Scientist: The surface this nanobody covers is a largely hydrophobic patch, formed by a helical stretch and neighbouring strands and loops, on a DUF2922 domain-containing protein from Petrotogaceae.

The target sequence is: MKRLRMKFYDPVEKKSKTISIDGVIDGLTQDDVEPVMEGLIGVLVPASSLVDEASIVETTTEEIFNLIEN

The starting binder is: QVQLVESGGGLVQAGGSLRLSCTASGYSLDSYFMAWYRQAPGKERELVAAILSFIGTFYADSVKGRFTISRDNTKNTVSLQMDSLKPEDTAVYYCNAYVRDRETGRSRHFWGQGTQVTVSS

The two are predicted to dock like this:
Amino acid sequence: MKRLRMKFYDPVEKKSKTISIDGVIDGLTQDDVEPVMEGLIGVLVPASSLVDEASIVETTTEEIFNLIEN
Amino acid sequence: QVQLVESGGGLVQAGGSLRLSCTASGYSLDSYFMAWYRQAPGKERELVAAILSFIGTFYADSVKGRFTISRDNTKNTVSLQMDSLKPEDTAVYYCNAYVRDRETGRSRHFWGQGTQVTVSS
Repeated sequence: MKRLRMKFYDPVEKKSKTISIDGVIDGLTQDDVEPVMEGLIGVLVPASSLVDEASIVETTTEEIFNLIEN
Repeated sequence: QVQLVESGGGLVQAGGSLRLSCTASGYSLDSYFMAWYRQAPGKERELVAAILSFIGTFYADSVKGRFTISRDNTKNTVSLQMDSLKPEDTAVYYCNAYVRDRETGRSRHFWGQGTQVTVSS
């Protein structure tokens, strides 16, 4: 499963905040994500926040062994 | 101009369900997202659930597993199914759209007038 992380920086508070969305599709571009992030300013993050970065995080599990297969 | 009209609010017992609807009307629209917000007395408005364009959906932690946001593009309607309601869910619920106006190229938020949801214990 892929997670989109959207990071904002607030220069007034000098803090970053990240909003994450699980289950995103493949192939997201800056043009897809940046406008959505702009719309979240003043809503999920302080109005003074700036769009910083977005990234896709994917977690995988490697099974080392499974002795009782069900 | 984009207009948003909410419906479906009301009084319900704890553990009950409600379905909110928001119908959007307007000229040439390119929505970036549509969302439900709520504001309880003495609290700040908070995002409850959103459909973020085609990217995905967002839910506040307090409503995950209980609320479901959905969209019907043929009716230009976004809905919020609210199950397992708690007294803490009592608030005015607002529909929101973040849209790009194709004629001006500008983006902005549009808000409905809100619908009251009251959950009694």

How do they meet?

Colleague: All structures and outcomes here come from computation, not measurement. Numbering runs sequentially along each chain, without an antibody scheme. The binder's CDR1 and CDR3 loops lie against the helical stretch between target Pro35 and Leu40. CDR2 reaches target Ile21, Leu28 and Val36, among others, while the framework covers target Val43 and Leu44.

Scientist: Does I55S, in CDR2, make the association less stable?

Colleague: No, predicted stability is about the same, and the parent sequence, our best design so far, stays. Binder Ile55 rests against target Leu28, Val33 and Val36, whereas serine only grazes target Gly23 and Ile25. Binder Phe54 picks up target Leu4 and Val36, which may compensate.

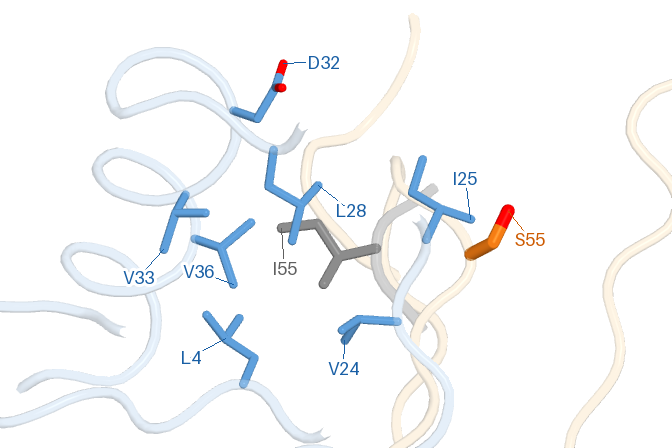
I55S, with the old side chain gray, the new one orange, and target residues including Leu28, Val33 and Val36 blue. Dashes in these pictures mark polar contacts in a single prediction; a bond that most other predictions lack is treated as absent in the text.

Scientist: Is S53M favourable or unfavourable for binding?

Colleague: Neither; it looks neutral in the prediction and is not kept. In CDR2, Ser53 brushes target Val36, and methionine finds no lasting partner. Binder Phe54 loses target Ile25 and Asp32 at no apparent cost.

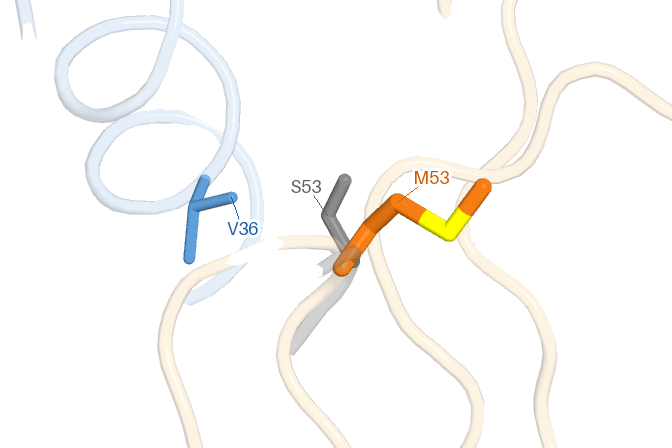
S53M beside target Val36.

Scientist: Does I55V/G56L sacrifice binding strength?

Colleague: Yes, predicted strength falls, and the mutant cannot be placed reliably on the target. Valine shortens the side chain that meets target Leu28 and Val33, while leucine adds bulk where a CDR2 glycine skims target Ile21. Either swap could be responsible.

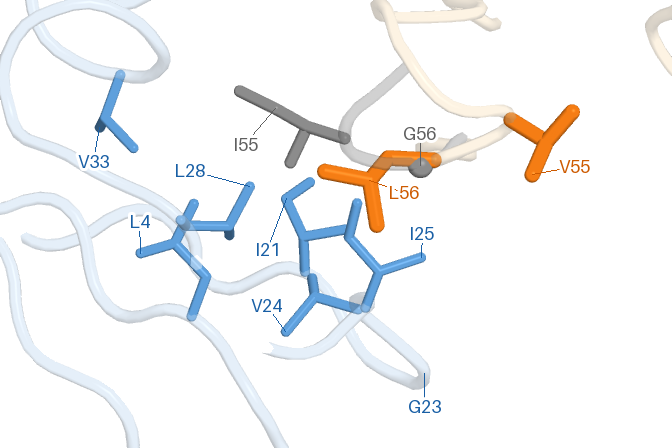
I55V/G56L laid onto the parent's pose, with target Ile21, Leu28 and Val33.

Scientist: What is the impact of F54G/T57S, both in CDR2?

Colleague: Computed binding strength is essentially unaffected, so the parent sequence stands. Removing the ring gives up close contact with target Ile25, Leu28 and Asp32, while binder position 57 stays marginal beside target Ile21. New contacts may offset the loss: binder Tyr32 reaches target Val36, and binder Ile55 reaches target Leu4.

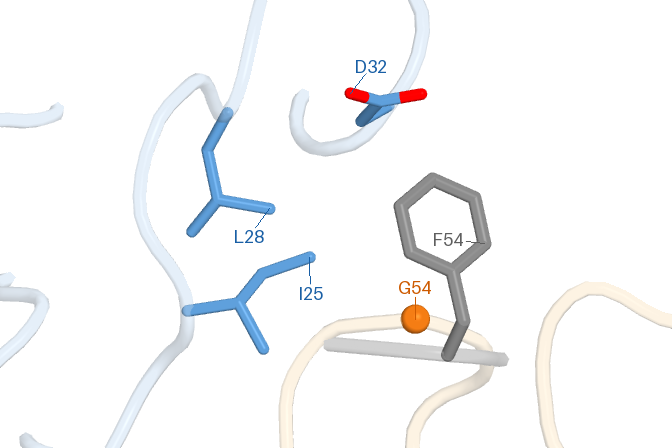
F54G with target Ile25, Leu28 and Asp32.

Scientist: Does F33I, in CDR1, make the association less stable?

Colleague: No, it is predicted to become far more stable, and this mutant becomes the parent sequence. Isoleucine meets the same target residues as phenylalanine: Val36, Gly39 and Leu40. Binder Ile55 gains target Leu4, and binder Phe58 loses target Ile21. The smaller, branched side chain may fit the helix more snugly.

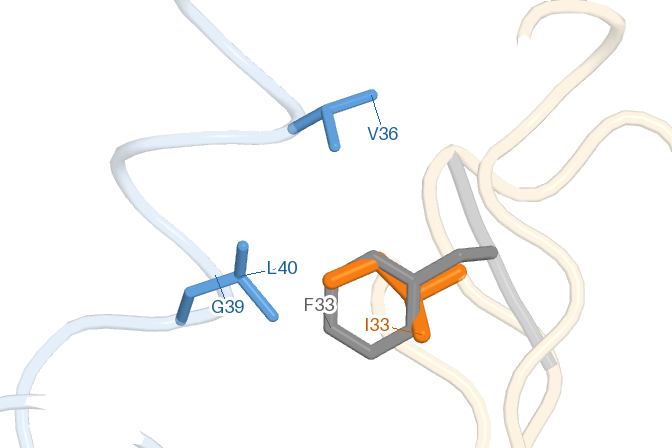
F33I with target Val36, Gly39 and Leu40.

Scientist: Is Y32I/I33L favourable or unfavourable?

Colleague: Strongly unfavourable for predicted binding. Binder position 32 keeps target Pro35 and adds Val36, but binder Leu33 holds only target Leu40. Binder Leu47 and Ile55 also lose target Val43 and Leu4, respectively, though binder Phe58 regains target Ile21. Leucine's different branching may suit the helix less well, but neither swap is tested alone.

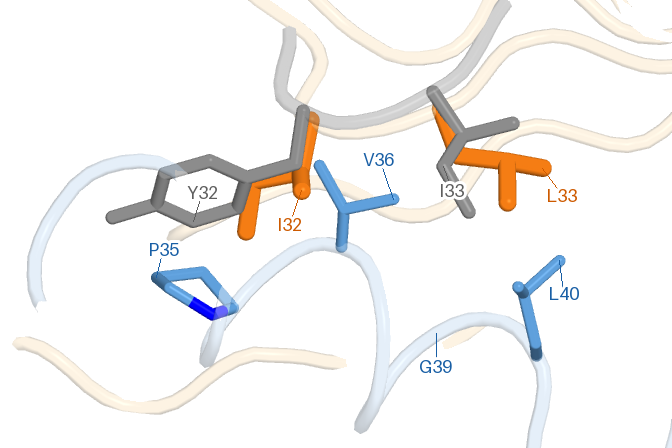
Y32I/I33L with target Pro35, Val36, Gly39 and Leu40.

Scientist: Does F54L/F58L, in CDR2, sacrifice strength?

Colleague: No, modelled strength improves, and both swaps join the parent sequence. Binder Leu54 retains only target Asp32, while position 58 trades target Leu44 for the strand residues Ile19 and Ile21. Binder Ile55 also gains target Ile21, and binder His109 and Trp111 meet target Val43 as binder Leu47 leaves it. The smaller side chains may let the whole binder settle differently.

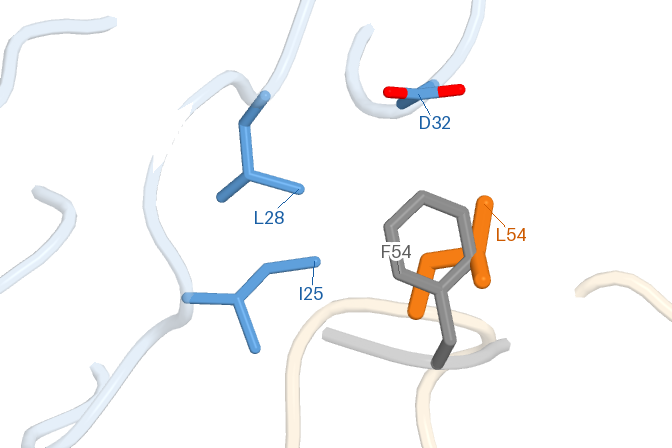
F54L with target Ile25, Leu28 and Asp32.

Scientist: How does L52D affect binding strength?

Colleague: Predicted strength decreases sharply, with no dependable binding arrangement. In CDR2, Leu52 sits against target Ile21 and Val36. Aspartate would probably bury a charge among hydrocarbon side chains that cannot replace the water around it.

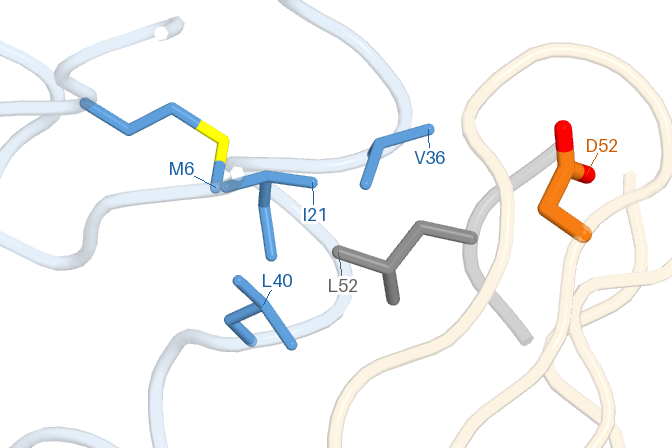
L52D laid onto the parent's pose, with target Met6, Ile21, Val36 and Leu40.

Scientist: Does I33W/G56Y make the association less stable?

Colleague: Yes, far less stable in the prediction, and the binder's placement becomes uncertain. Large rings replace binder Ile33, against the target helix, and binder Gly56, near target Ile21. Crowding at either site is plausible.

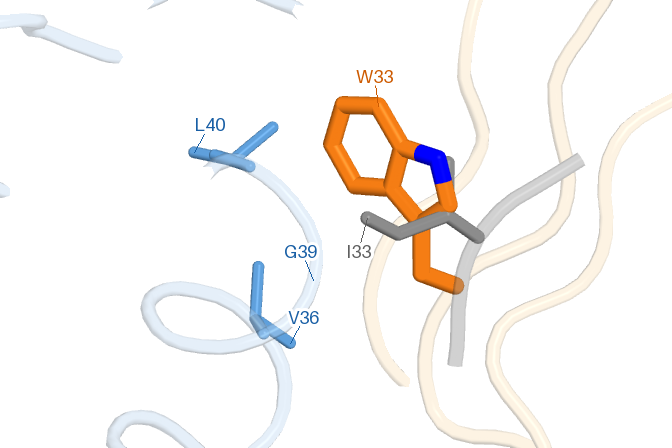
I33W with target Val36, Gly39 and Leu40.

Scientist: Is G56P/T57S favourable or unfavourable?

Colleague: Very unfavourable for computed binding, leaving no trustworthy pose. Both original residues only brush target Ile21, so lost contacts explain little. Since T57S appears in an earlier neutral mutant, I suspect proline restricts a backbone shape that glycine allows.

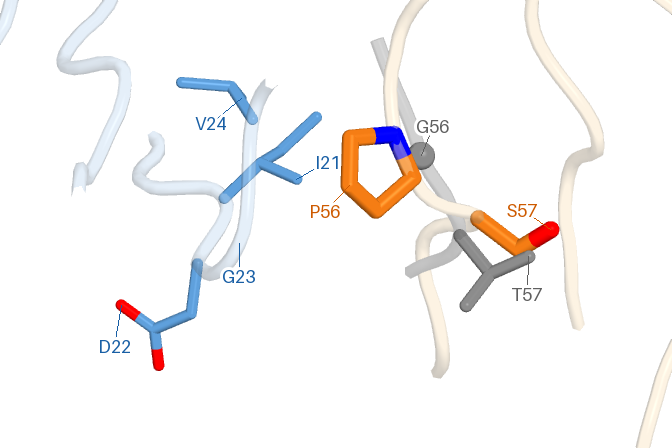
G56P/T57S with target Ile21, Asp22, Gly23 and Val24.

Scientist: Does Y32V/L54G sacrifice strength?

Colleague: Yes, predicted strength drops. Binder Val32 touches target Pro35 and Val36, as tyrosine does in the current parent sequence, but offers less surface. Binder Gly54 loses target Asp32 and merely skims target Ile25 and Leu28. Glycine there is tolerated in an earlier mutant, so the cost may come from valine or the changed background.

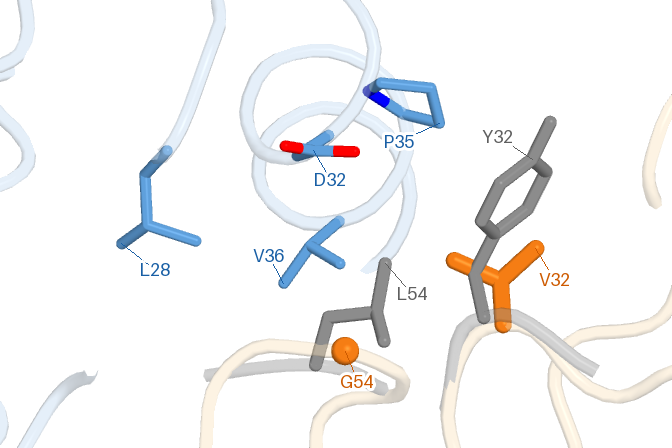
Y32V/L54G with target Leu28, Asp32, Pro35 and Val36.

Scientist: What is the impact of G56Y/Y98T?

Colleague: Predicted binding strength decreases greatly, and no reliable pose emerges. Threonine removes the CDR3 ring that covers target Glu38 and Gly39, while tyrosine again replaces binder Gly56 near target Ile21. Their effects cannot be separated.

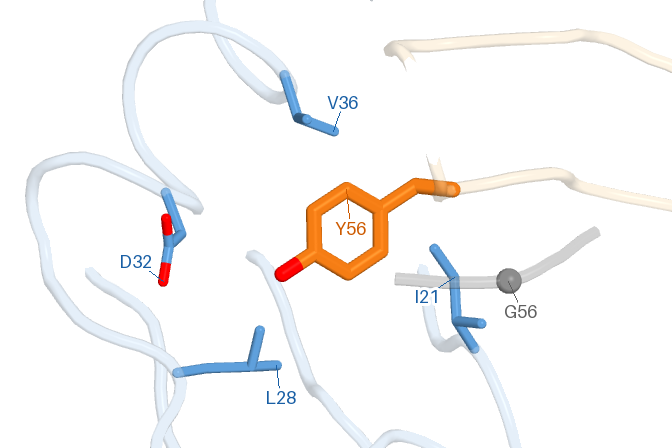
G56Y with target Ile21, Leu28, Asp32 and Val36.

Scientist: Does H109I, in CDR3, make the association less stable?

Colleague: Yes, it is expected to become less stable, so the parent sequence stays. Binder His109 lies against target Gly39 and Val43 and hydrogen-bonds to that glycine's backbone. Isoleucine keeps only the valine contact, and its side chain cannot form the hydrogen bond, which likely explains the loss.

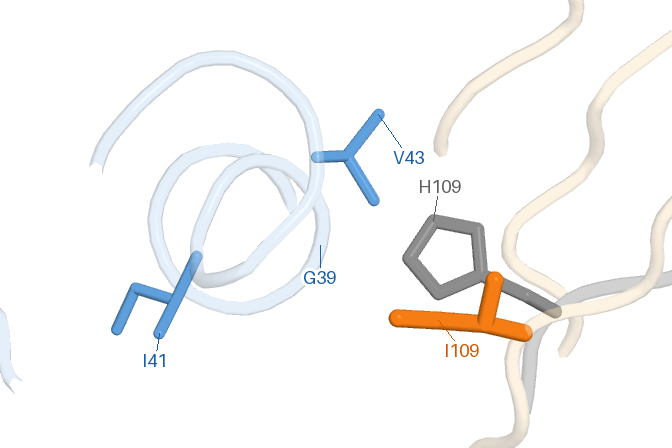
H109I with target Gly39, Ile41 and Val43.

Scientist: Is Y32P favourable or unfavourable?

Colleague: Unfavourable for modelled binding. Proline still meets target Pro35 and Val36, but binder Leu58 loses target Ile19. A smaller contact surface or a stiffer CDR1 might shift the binder.

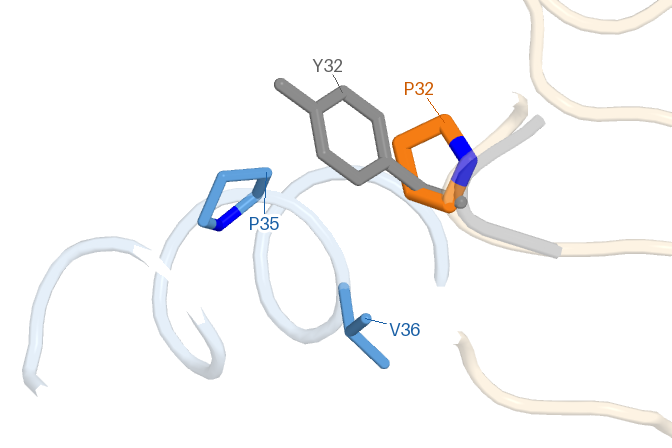
Y32P with target Pro35 and Val36.

Scientist: Does I55Y sacrifice strength?

Colleague: Yes, a great deal of predicted strength. Binder Ile55 now nestles among target Leu4, Ile21, Leu28, Val33 and Val36. Tyrosine leaves all of them for target Ile25, suggesting that its ring is too large for this hydrophobic pocket.

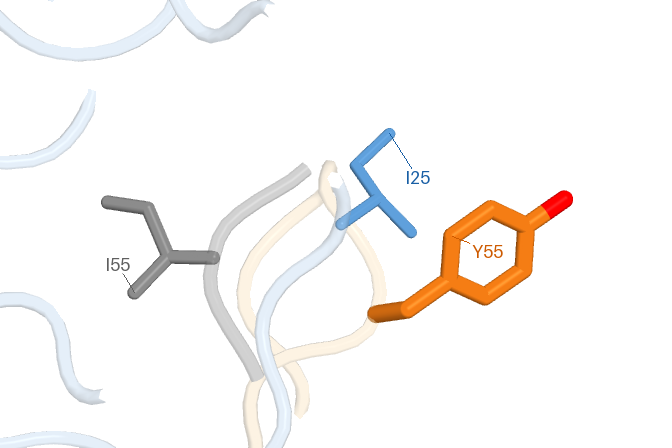
I55Y beside target Ile25, with the old binder laid onto the new pose.

Scientist: What does L52M/Y98E do to binding strength?

Colleague: Computed strength decreases steeply. Methionine keeps target Ile21 and Val36, but binder Glu98 loses target Glu38, retaining only Gly39. Binder Leu58 and Trp111 lose target Ile19 and Val43, respectively. A new salt bridge from binder Arg100 to target Glu38 does not rescue the mutant, nor does binder Tyr37 reaching target Leu44. Repulsion between the glutamates may contribute, though methionine could share the blame.

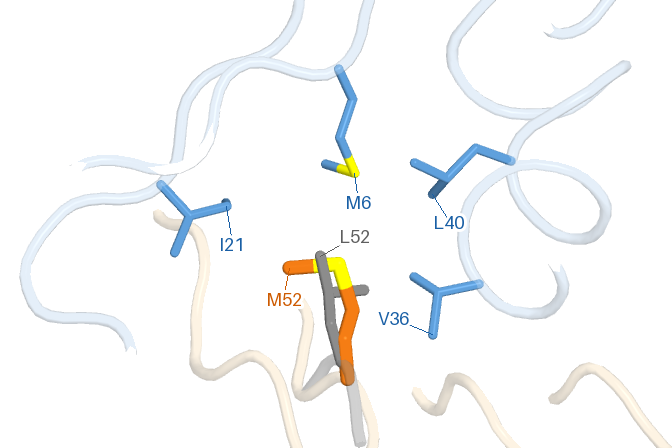
L52M with target Met6, Ile21, Val36 and Leu40.

Scientist: Does L52R/L54F make the association less stable?

Colleague: Yes, it is predicted to be far less stable, with no well-defined placement. Phenylalanine at binder position 54, near target Asp32, is accommodated in earlier designs. The likelier cause is arginine, long and charged, facing target Ile21 and Val36.

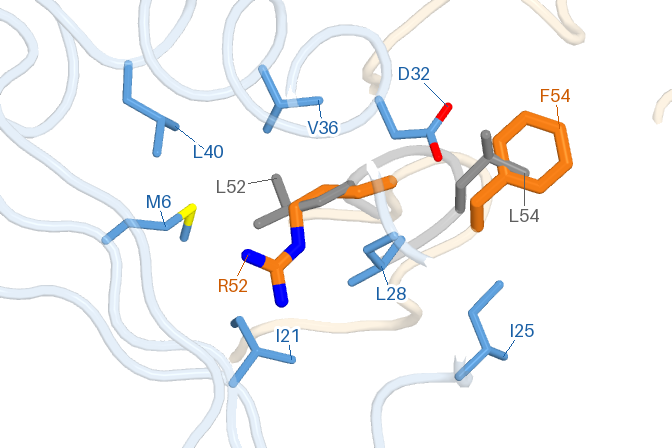
L52R/L54F laid onto the parent's pose, with target Ile21, Asp32 and Val36.

Scientist: Is Y32W/L58V favourable or unfavourable?

Colleague: Unfavourable for predicted binding. Tryptophan keeps target Pro35 and Val36, but binder Val58 loses target Ile19 and hardly reaches Ile21. Binder Leu54 loses target Asp32, and binder His109 and Trp111 lose target Val43. Valine may be too short to reach the strand.

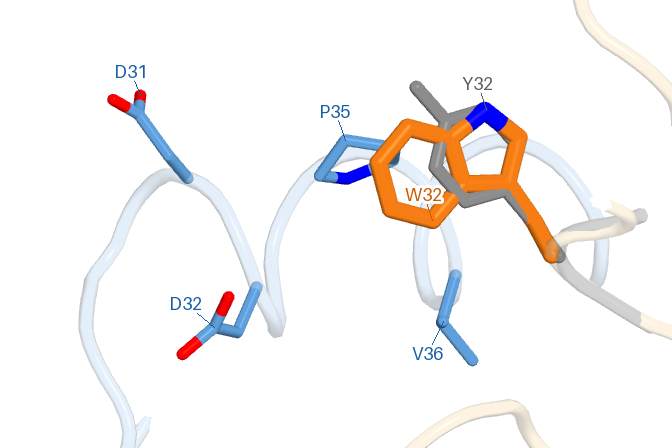
Y32W with target Asp31, Asp32, Pro35 and Val36.

Scientist: Does Y32W/S53R sacrifice strength?

Colleague: No, predicted strength improves, and both swaps are kept. Binder Trp32 covers target Pro35 and Val36 as tyrosine does, and binder Arg53, like serine, only grazes target Val36, so the contacts do not explain the gain. A broader ring could help, as could positive charge near target Asp31 and Asp32, but neither is isolated.

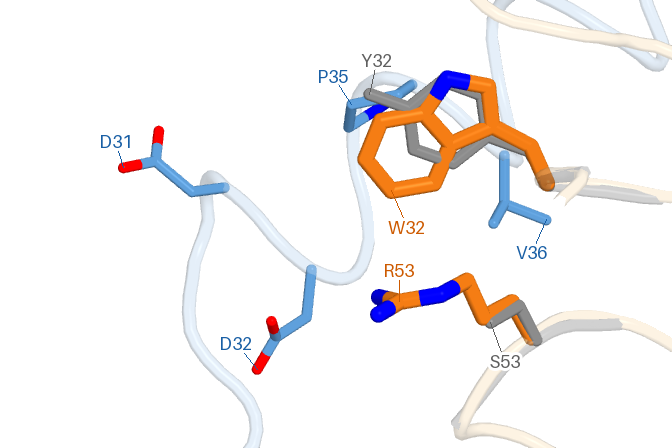
Y32W/S53R with target Asp31, Asp32, Pro35 and Val36.

Scientist: Which design is best overall?

Colleague: That mutant, carrying Y32W/F33I/S53R/F54L/F58L. It is predicted to bind far better than the starting design, with a confidently modelled interface.

Its sequence is: QVQLVESGGGLVQAGGSLRLSCTASGYSLDSWIMAWYRQAPGKERELVAAILRLIGTLYADSVKGRFTISRDNTKNTVSLQMDSLKPEDTAVYYCNAYVRDRETGRSRHFWGQGTQVTVSS

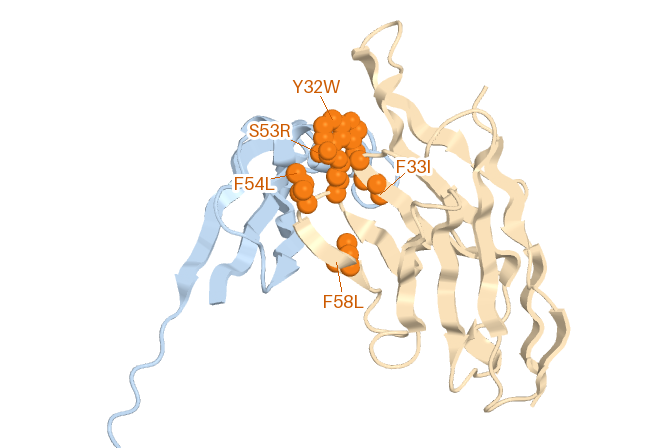
The final complex, with the target pale blue, the binder pale orange, and side chains that differ from the start as orange spheres.

Scientist: What does this target want from a binder?

Colleague: The predictions favour hydrophobic side chains of well-matched size. Binder Ile33 against the helix is the only improvement traced to a single swap. Binder Leu52 and Ile55 cover the patch around target Ile21 and Val36, and binder Leu58 reaches the strand. Around them, the best design has an aromatic residue at binder position 32 over target Pro35, binder Tyr98 over target Glu38, and binder His109 hydrogen-bonding to the backbone of target Gly39. Its framework covers target Val43 and Leu44, while binder positions 53 and 54 seem more tolerant.

The predictions argue against charge at binder position 52, a large ring at 55, and losing the hydrogen bond at 109. With less certainty, because those swaps come in pairs, they also discourage replacing binder Gly56 or Tyr98, shortening position 58 to valine, and putting leucine or tryptophan at 33.